# Shaping a nanobody against an archaeal AsnC/Lrp domain

An isoleucine sits on an exposed strand of the target, with nanobody tryptophans resting against it. The target is an AsnC/Lrp ligand binding domain-containing transcription regulator from Nanoarchaeota. Every structure and outcome here is computed, with the predicted interface assessed in place of any measurement.

Target sequence: MIEAYILVNVKPGKEKDLVENLTKEIGNSLISADIVYGEYDVILKVRIESFNELRNTVVEKIRKLDYVERTITLIVAS

Starting nanobody: DVQLQESGGGLVQAGGSLRLSCAASGSVSDFIAMGWWRQAPGKEREFVARIVSSGDTNLADSVKGRFTISIDSAENTLALQMNRLKPEDTAVYYCFAIGYRTYWGQGTQVTVSS

Numbering runs sequentially along each chain, with no antibody scheme. That isoleucine is target Ile31, met by framework Trp37 and Trp104. The binder's CDR3 loop pairs with the strand at target Ala33 and Ile35, while CDR1 and CDR2 face a neighbouring helix. All swaps are in the binder.

## Round 1: alanine 33 to glycine, isoleucine 98 to valine, arginine 101 to tyrosine

What follows from altering CDR1 and CDR3 together? Predicted binding is weaker. Binder Ala33 and Ile98 graze the target helix beforehand, and Arg101 lies against target Asp34. The variant has no reliable pose, so its contacts cannot single out a cause. The starting design stays.

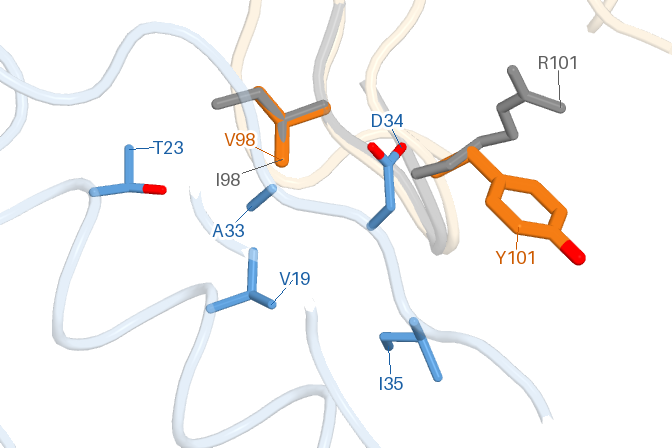
Arginine 101 to tyrosine and isoleucine 98 to valine, overlaid on the earlier pose near target Val19, Thr23 and Asp34, with old side chains gray, new ones orange and target residues blue. Here and below, any dashes link polar atoms that lie close in one sampled model; the text counts only contacts that most of the models share.

## Round 2: isoleucine 32 to valine

How much does one methyl group in CDR1 matter? Removing it is expected to hurt. Binder Ile32 packs against target Val19 and Glu20, and with valine the complex cannot be placed confidently. This particular design may depend on that packing, and isoleucine stays.

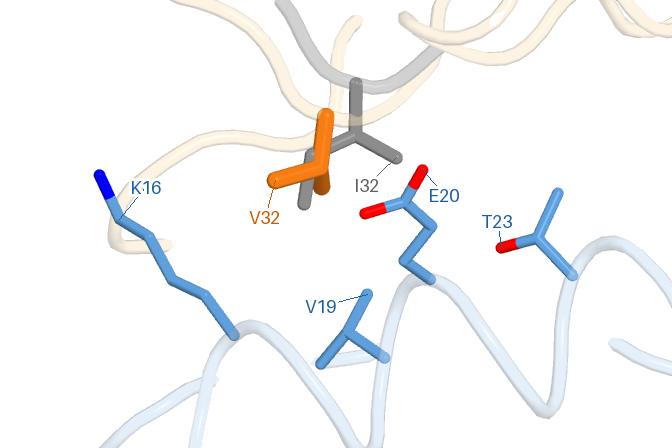
Isoleucine 32 to valine, beside target Val19 and Glu20.

## Round 3: serine 53 to lysine, serine 54 to aspartate, tyrosine 100 to asparagine

What do charges in CDR2 and an amide in CDR3 bring? Predicted binding is improved. Binder Asp54 forms a salt bridge with target Lys24, where serine had no lasting partner. Asn100 keeps the backbone pairing with target Ile35 and adds a hydrogen bond to target Lys16, while Lys53 finds nothing steady.

Polar partners for the helix lysines plausibly help, though the credit cannot be divided. This becomes the best design so far.

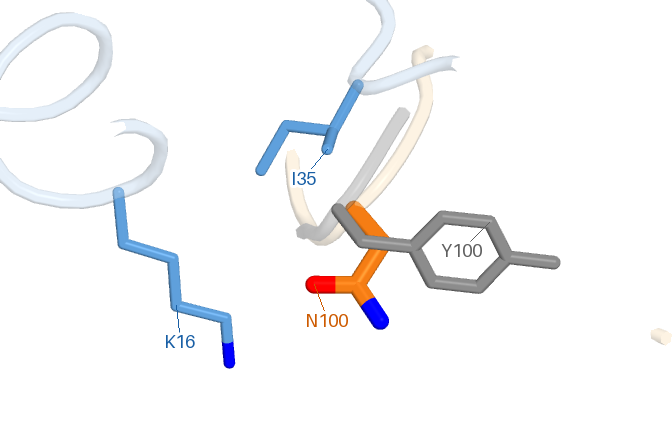
Tyrosine 100 to asparagine, with target Lys16 and Ile35.

## Round 4: arginine 50 to threonine, aspartate 54 to glutamate, asparagine 58 to histidine

How does CDR2 take these replacements? They are predicted to impair binding. Binder Thr50 still touches target Thr23, but loses arginine's hydrogen bond to that backbone and its packing on Gly27. Glu54 misses target Lys24 despite keeping the charge, and His58 drops the hydrogen bond to target Asn28. Reach and geometry seem to matter alongside polarity. None is kept.

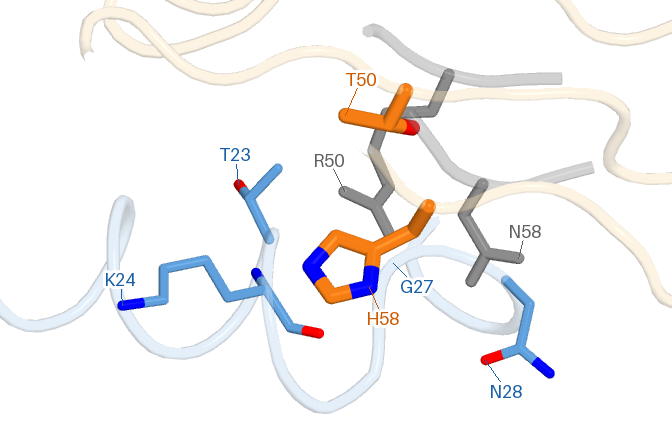
Arginine 50 to threonine and asparagine 58 to histidine, near target Thr23, Gly27 and Asn28.

## Round 5: arginine 50 to tyrosine, aspartate 54 to glycine, arginine 101 to tyrosine

What if these charged side chains become neutral? Predicted binding is much weaker, and no dependable pose emerges. The swaps remove the side chains that met target Thr23, Gly27, Lys24 and Asp34, so any of them could be responsible. The round 3 design stands.

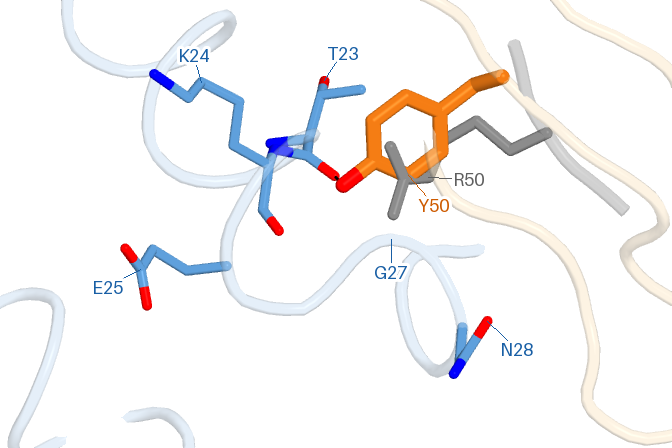
Arginine 50 to tyrosine, beside target Thr23, Gly27 and Asn28.

## Round 6: isoleucine 32 to alanine, asparagine 100 to phenylalanine

How does a smaller CDR1 residue combine with a ring in CDR3? Predicted binding is essentially unchanged. Binder Ala32 keeps target Glu20 but lets go of Val19. Phe100 trades the hydrogen bond to target Lys16 for packing on Ile35, with the backbone pairing intact, and binder Lys53 now bridges to Glu20. Gains and losses may cancel, and neither swap is adopted.

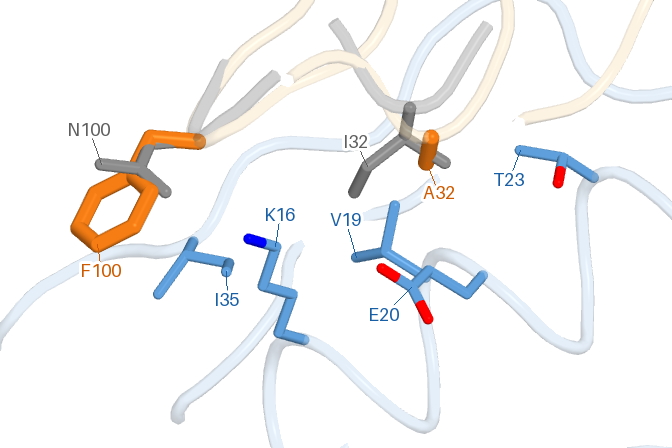
Asparagine 100 to phenylalanine and isoleucine 32 to alanine, near target Lys16, Glu20 and Ile35.

## Round 7: aspartate 30 to glutamate, isoleucine 32 to valine, valine 52 to aspartate

What happens when valine 32 returns in different company? Predicted binding is stronger. Binder Asp52 turns plain packing on target Lys24 into a salt bridge, and Glu30 just reaches target Lys16. Val32 touches target Glu20 without Val19, while binder Lys53 pairs with Glu20.

Better charge matching may explain the gain, and valine's effect evidently depends on its surroundings or is outweighed here. All three swaps carry forward.

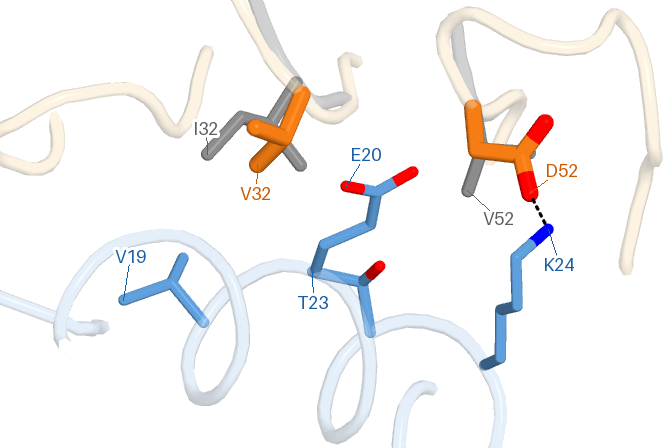
Isoleucine 32 to valine and valine 52 to aspartate, with target Glu20 and Lys24.

## Round 8: arginine 50 to serine, leucine 59 to lysine, isoleucine 98 to threonine

How do small hydroxyl side chains and a new lysine fare? Predicted binding is sharply reduced, with no trustworthy pose. Binder Arg50 had bonded to the backbone of target Gly27, and Ile98 had packed on target Thr23, whereas Leu59 had no stable contact. Shorter side chains may leave the helix poorly supported. The round 7 design remains.

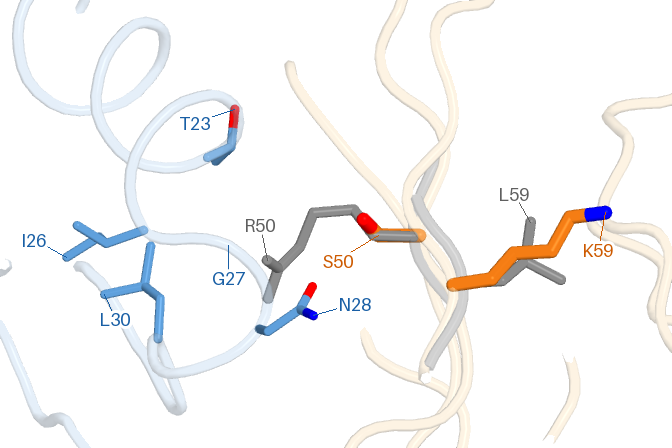
Arginine 50 to serine and leucine 59 to lysine, overlaid on the earlier pose near target Thr23, Gly27 and Asn28.

## Round 9: valine 32 to proline

What does proline do within CDR1? It is predicted to impair binding severely. Binder Pro32 touches target Glu20 just as valine does, so the contacts do not explain the loss. Proline restricts the backbone and lacks an amide hydrogen, which might strain the loop. Valine stays.

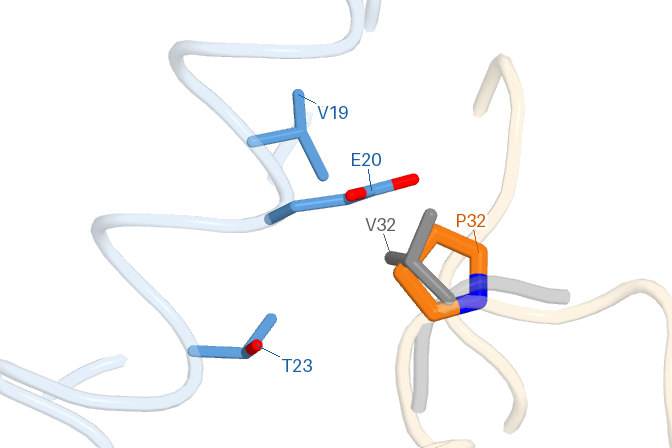
Valine 32 to proline, beside target Glu20.

## Round 10: aspartate 56 to phenylalanine

How does an aromatic ring fare at this CDR2 position? Predicted binding is reduced. Binder Asp56 has a salt bridge with target Lys24, whereas Phe56 finds no steady partner, and the bridge from binder Asp52 disappears too. The swap seems to give up charge pairing without gaining packing, and it is dropped.

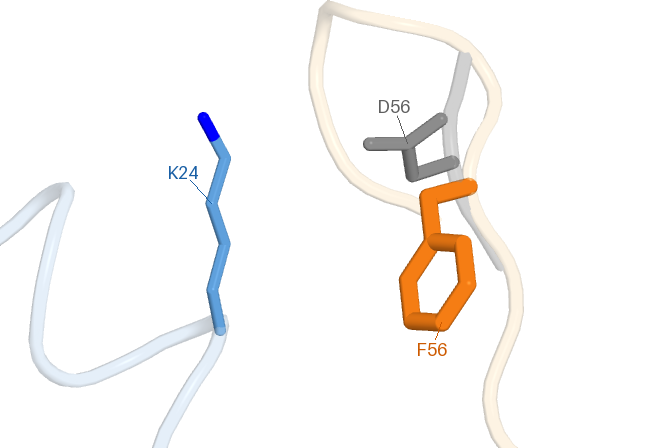
Aspartate 56 to phenylalanine, near target Lys24.

## Round 11: alanine 33 to serine

What does an added hydroxyl in CDR1 change? It is expected to help. Binder Ser33 packs on target Thr23 as alanine did, and Asp52 gains packing on target Lys24. Yet the bridge from binder Lys53 to target Glu20 goes, as does the backbone pairing of Thr102 with target Ala33. These shifts offer no clear explanation, but serine joins the best design so far.

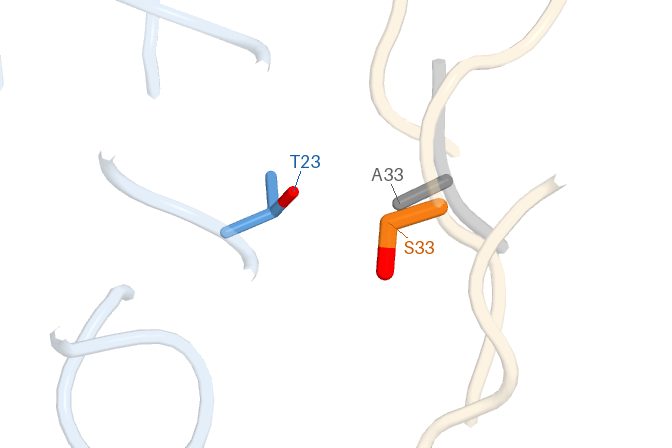
Alanine 33 to serine, against target Thr23.

## Round 12: serine 33 to leucine, asparagine 58 to threonine, asparagine 100 to glycine

What comes of a swap in each loop? Predicted binding is far weaker, and the pose is unresolved. Binder Leu33 might crowd target Thr23, Thr58 might miss asparagine's bond to target Asn28, and flexible Gly100 might loosen the pairing with target Ile35. These possibilities cannot be separated, and all three are discarded.

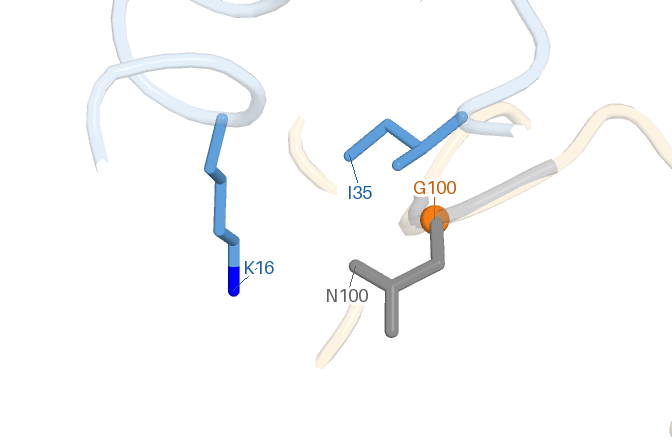
Asparagine 100 to glycine, with target Lys16 and Ile35.

## Round 13: phenylalanine 31 to leucine, aspartate 54 to tryptophan

What happens when CDR1 loses a ring and CDR2 gains one? Predicted binding is greatly improved. Binder Trp54 lies across target Glu20, Thr23 and Lys24, although the bridges to Lys24 from positions 52 and 54 are lost. Binder Val32 gains packing on target Lys16 and Thr23, and Glu30 makes a backbone hydrogen bond with Lys16.

Charged side chains have hydrocarbon stems that a broad ring can cover, which plausibly explains the gain. Binder Leu31, like phenylalanine, has no steady target contact, but it could reshape CDR1. Both swaps are kept.

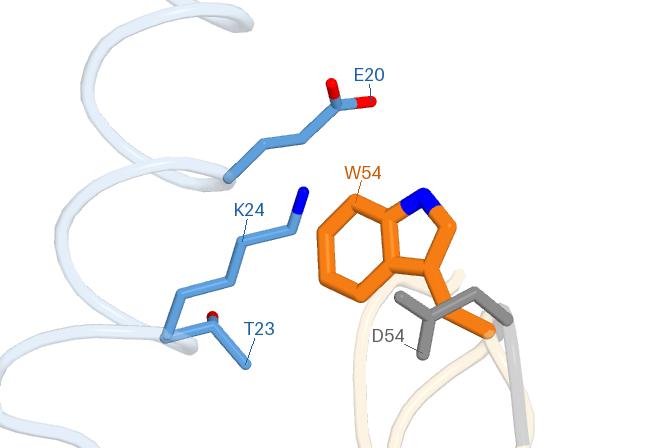
Aspartate 54 to tryptophan, with target Glu20, Thr23 and Lys24.

## Round 14: arginine 50 to aspartate, threonine 102 to lysine

How does the interface take a charge reversal in CDR2 and a new charge in CDR3? These are expected to hurt badly, and no convincing pose appears. Aspartate cannot donate arginine's hydrogen bond to the backbone of target Thr23. Lysine lacks the hydroxyl with which binder Thr102 bonds to the backbone of target Ala33. Either loss could matter, and neither swap survives.

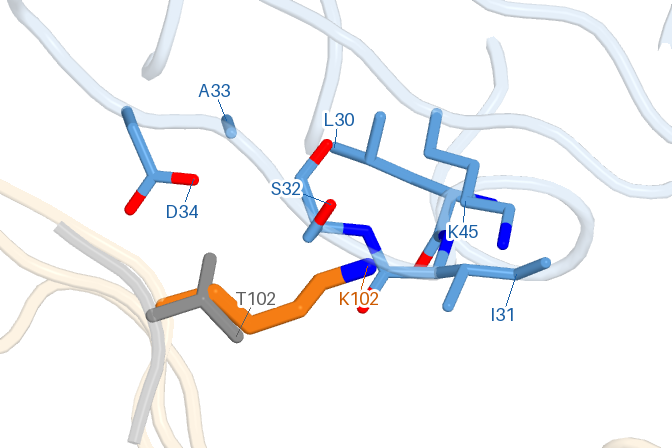
Threonine 102 to lysine, overlaid on the earlier pose near target Ser32, Ala33 and Asp34.

## Round 15: valine 32 to isoleucine, tryptophan 54 to aspartate, asparagine 100 to tyrosine

What if three earlier residues return? Predicted binding is much weaker. Binder Ile32 regains target Val19 but leaves Thr23, and Tyr100 packs on target Lys16 without asparagine's hydrogen bond. Binder Asp52, Asp54 and Asp56 all bridge to target Lys24, yet the tryptophan's packing is gone. This fits the idea that covering the helix matters more than exposed charge pairs, though tryptophan is not tested alone. The round 13 design holds.

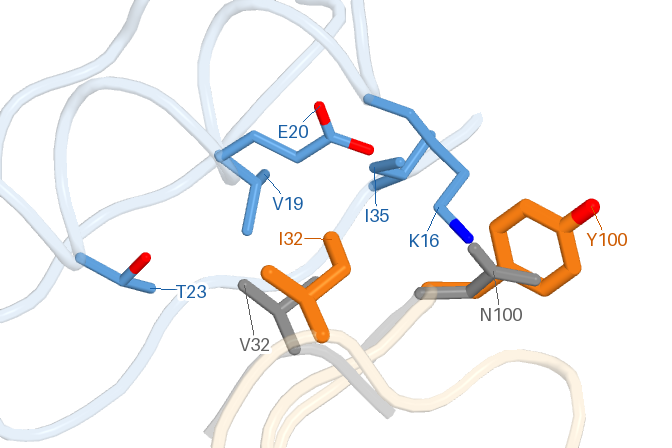
Valine 32 to isoleucine and asparagine 100 to tyrosine, near target Lys16, Val19, Glu20 and Ile35.

## Round 16: arginine 101 to glutamine

What does a neutral amide do at this CDR3 position? Predicted binding is strongly reduced. Both side chains only brush target Ala33 and Asp34, and bridges to target Lys24 even reappear, so the contacts do not account for it. Longer-range attraction to Asp34 is one possibility, consistent with the tyrosine variants. Arginine stays.

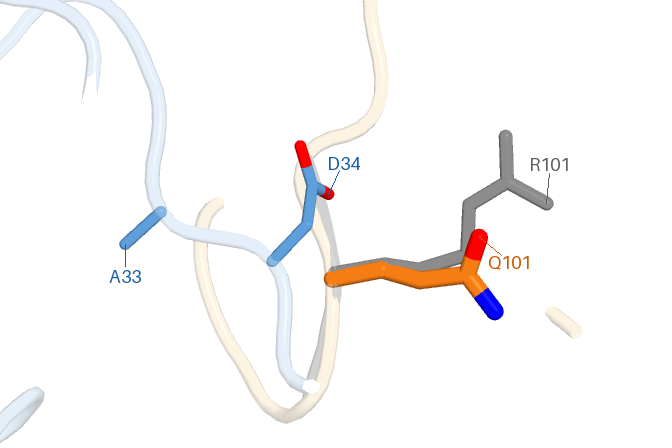
Arginine 101 to glutamine, beside target Ala33 and Asp34.

## Round 17: glutamate 30 to arginine, asparagine 100 to lysine, threonine 102 to valine

What do added positive charges and one less hydroxyl do? They are predicted to impair binding heavily, leaving no credible pose. Binder Arg30 and Lys100 may repel target Lys16, which their predecessors hydrogen bonded to. Val102 mimics threonine's shape but cannot offer a side-chain bond to target Ala33. The causes remain entangled, and none of the swaps is kept.

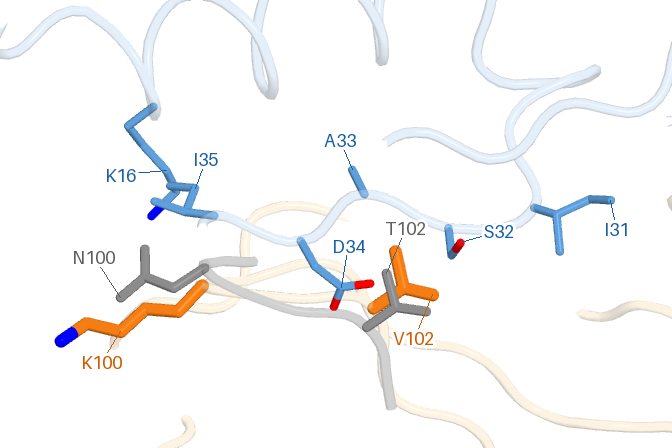
Asparagine 100 to lysine and threonine 102 to valine, overlaid on the earlier pose near target Lys16, Ala33 and Ile35.

## What this target wants

The best design overall comes from round 13, with a confidently modelled interface and far stronger predicted binding than the start. It carries Glu30, Leu31, Val32, Ser33, Asp52, Lys53, Trp54 and Asn100.

Final nanobody: DVQLQESGGGLVQAGGSLRLSCAASGSVSELVSMGWWRQAPGKEREFVARIDKWGDTNLADSVKGRFTISIDSAENTLALQMNRLKPEDTAVYYCFAIGNRTYWGQGTQVTVSS

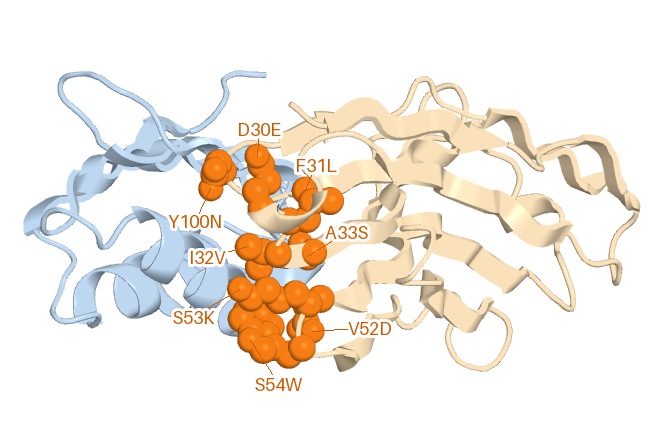
The final complex, with the target pale blue, the binder pale orange and side chains that differ from the start as orange spheres.

Along the target helix, the predictions favor a broad aromatic at binder position 54 covering Glu20, Thr23 and Lys24, with compact residues at binder positions 32 and 33. Binder Lys53 pairs with Glu20, and the long Arg50 donates hydrogen bonds around the helix end.

Along the strand, they favor CDR3 backbone pairing, supported by a neutral polar Asn100 near target Lys16, a positive Arg101 and the hydroxyl of Thr102. The framework, never varied here, supplies Trp37 and Trp104 against target Ile31, Phe47 against target Asn28, and Glu44 paired with target Arg47.

The clearest things to avoid are proline at binder position 32, phenylalanine at 56 and glutamine at 101. Replacing Arg50 or Thr102, or placing positive charge near target Lys16, also accompanies weaker predicted binding, though always alongside other swaps.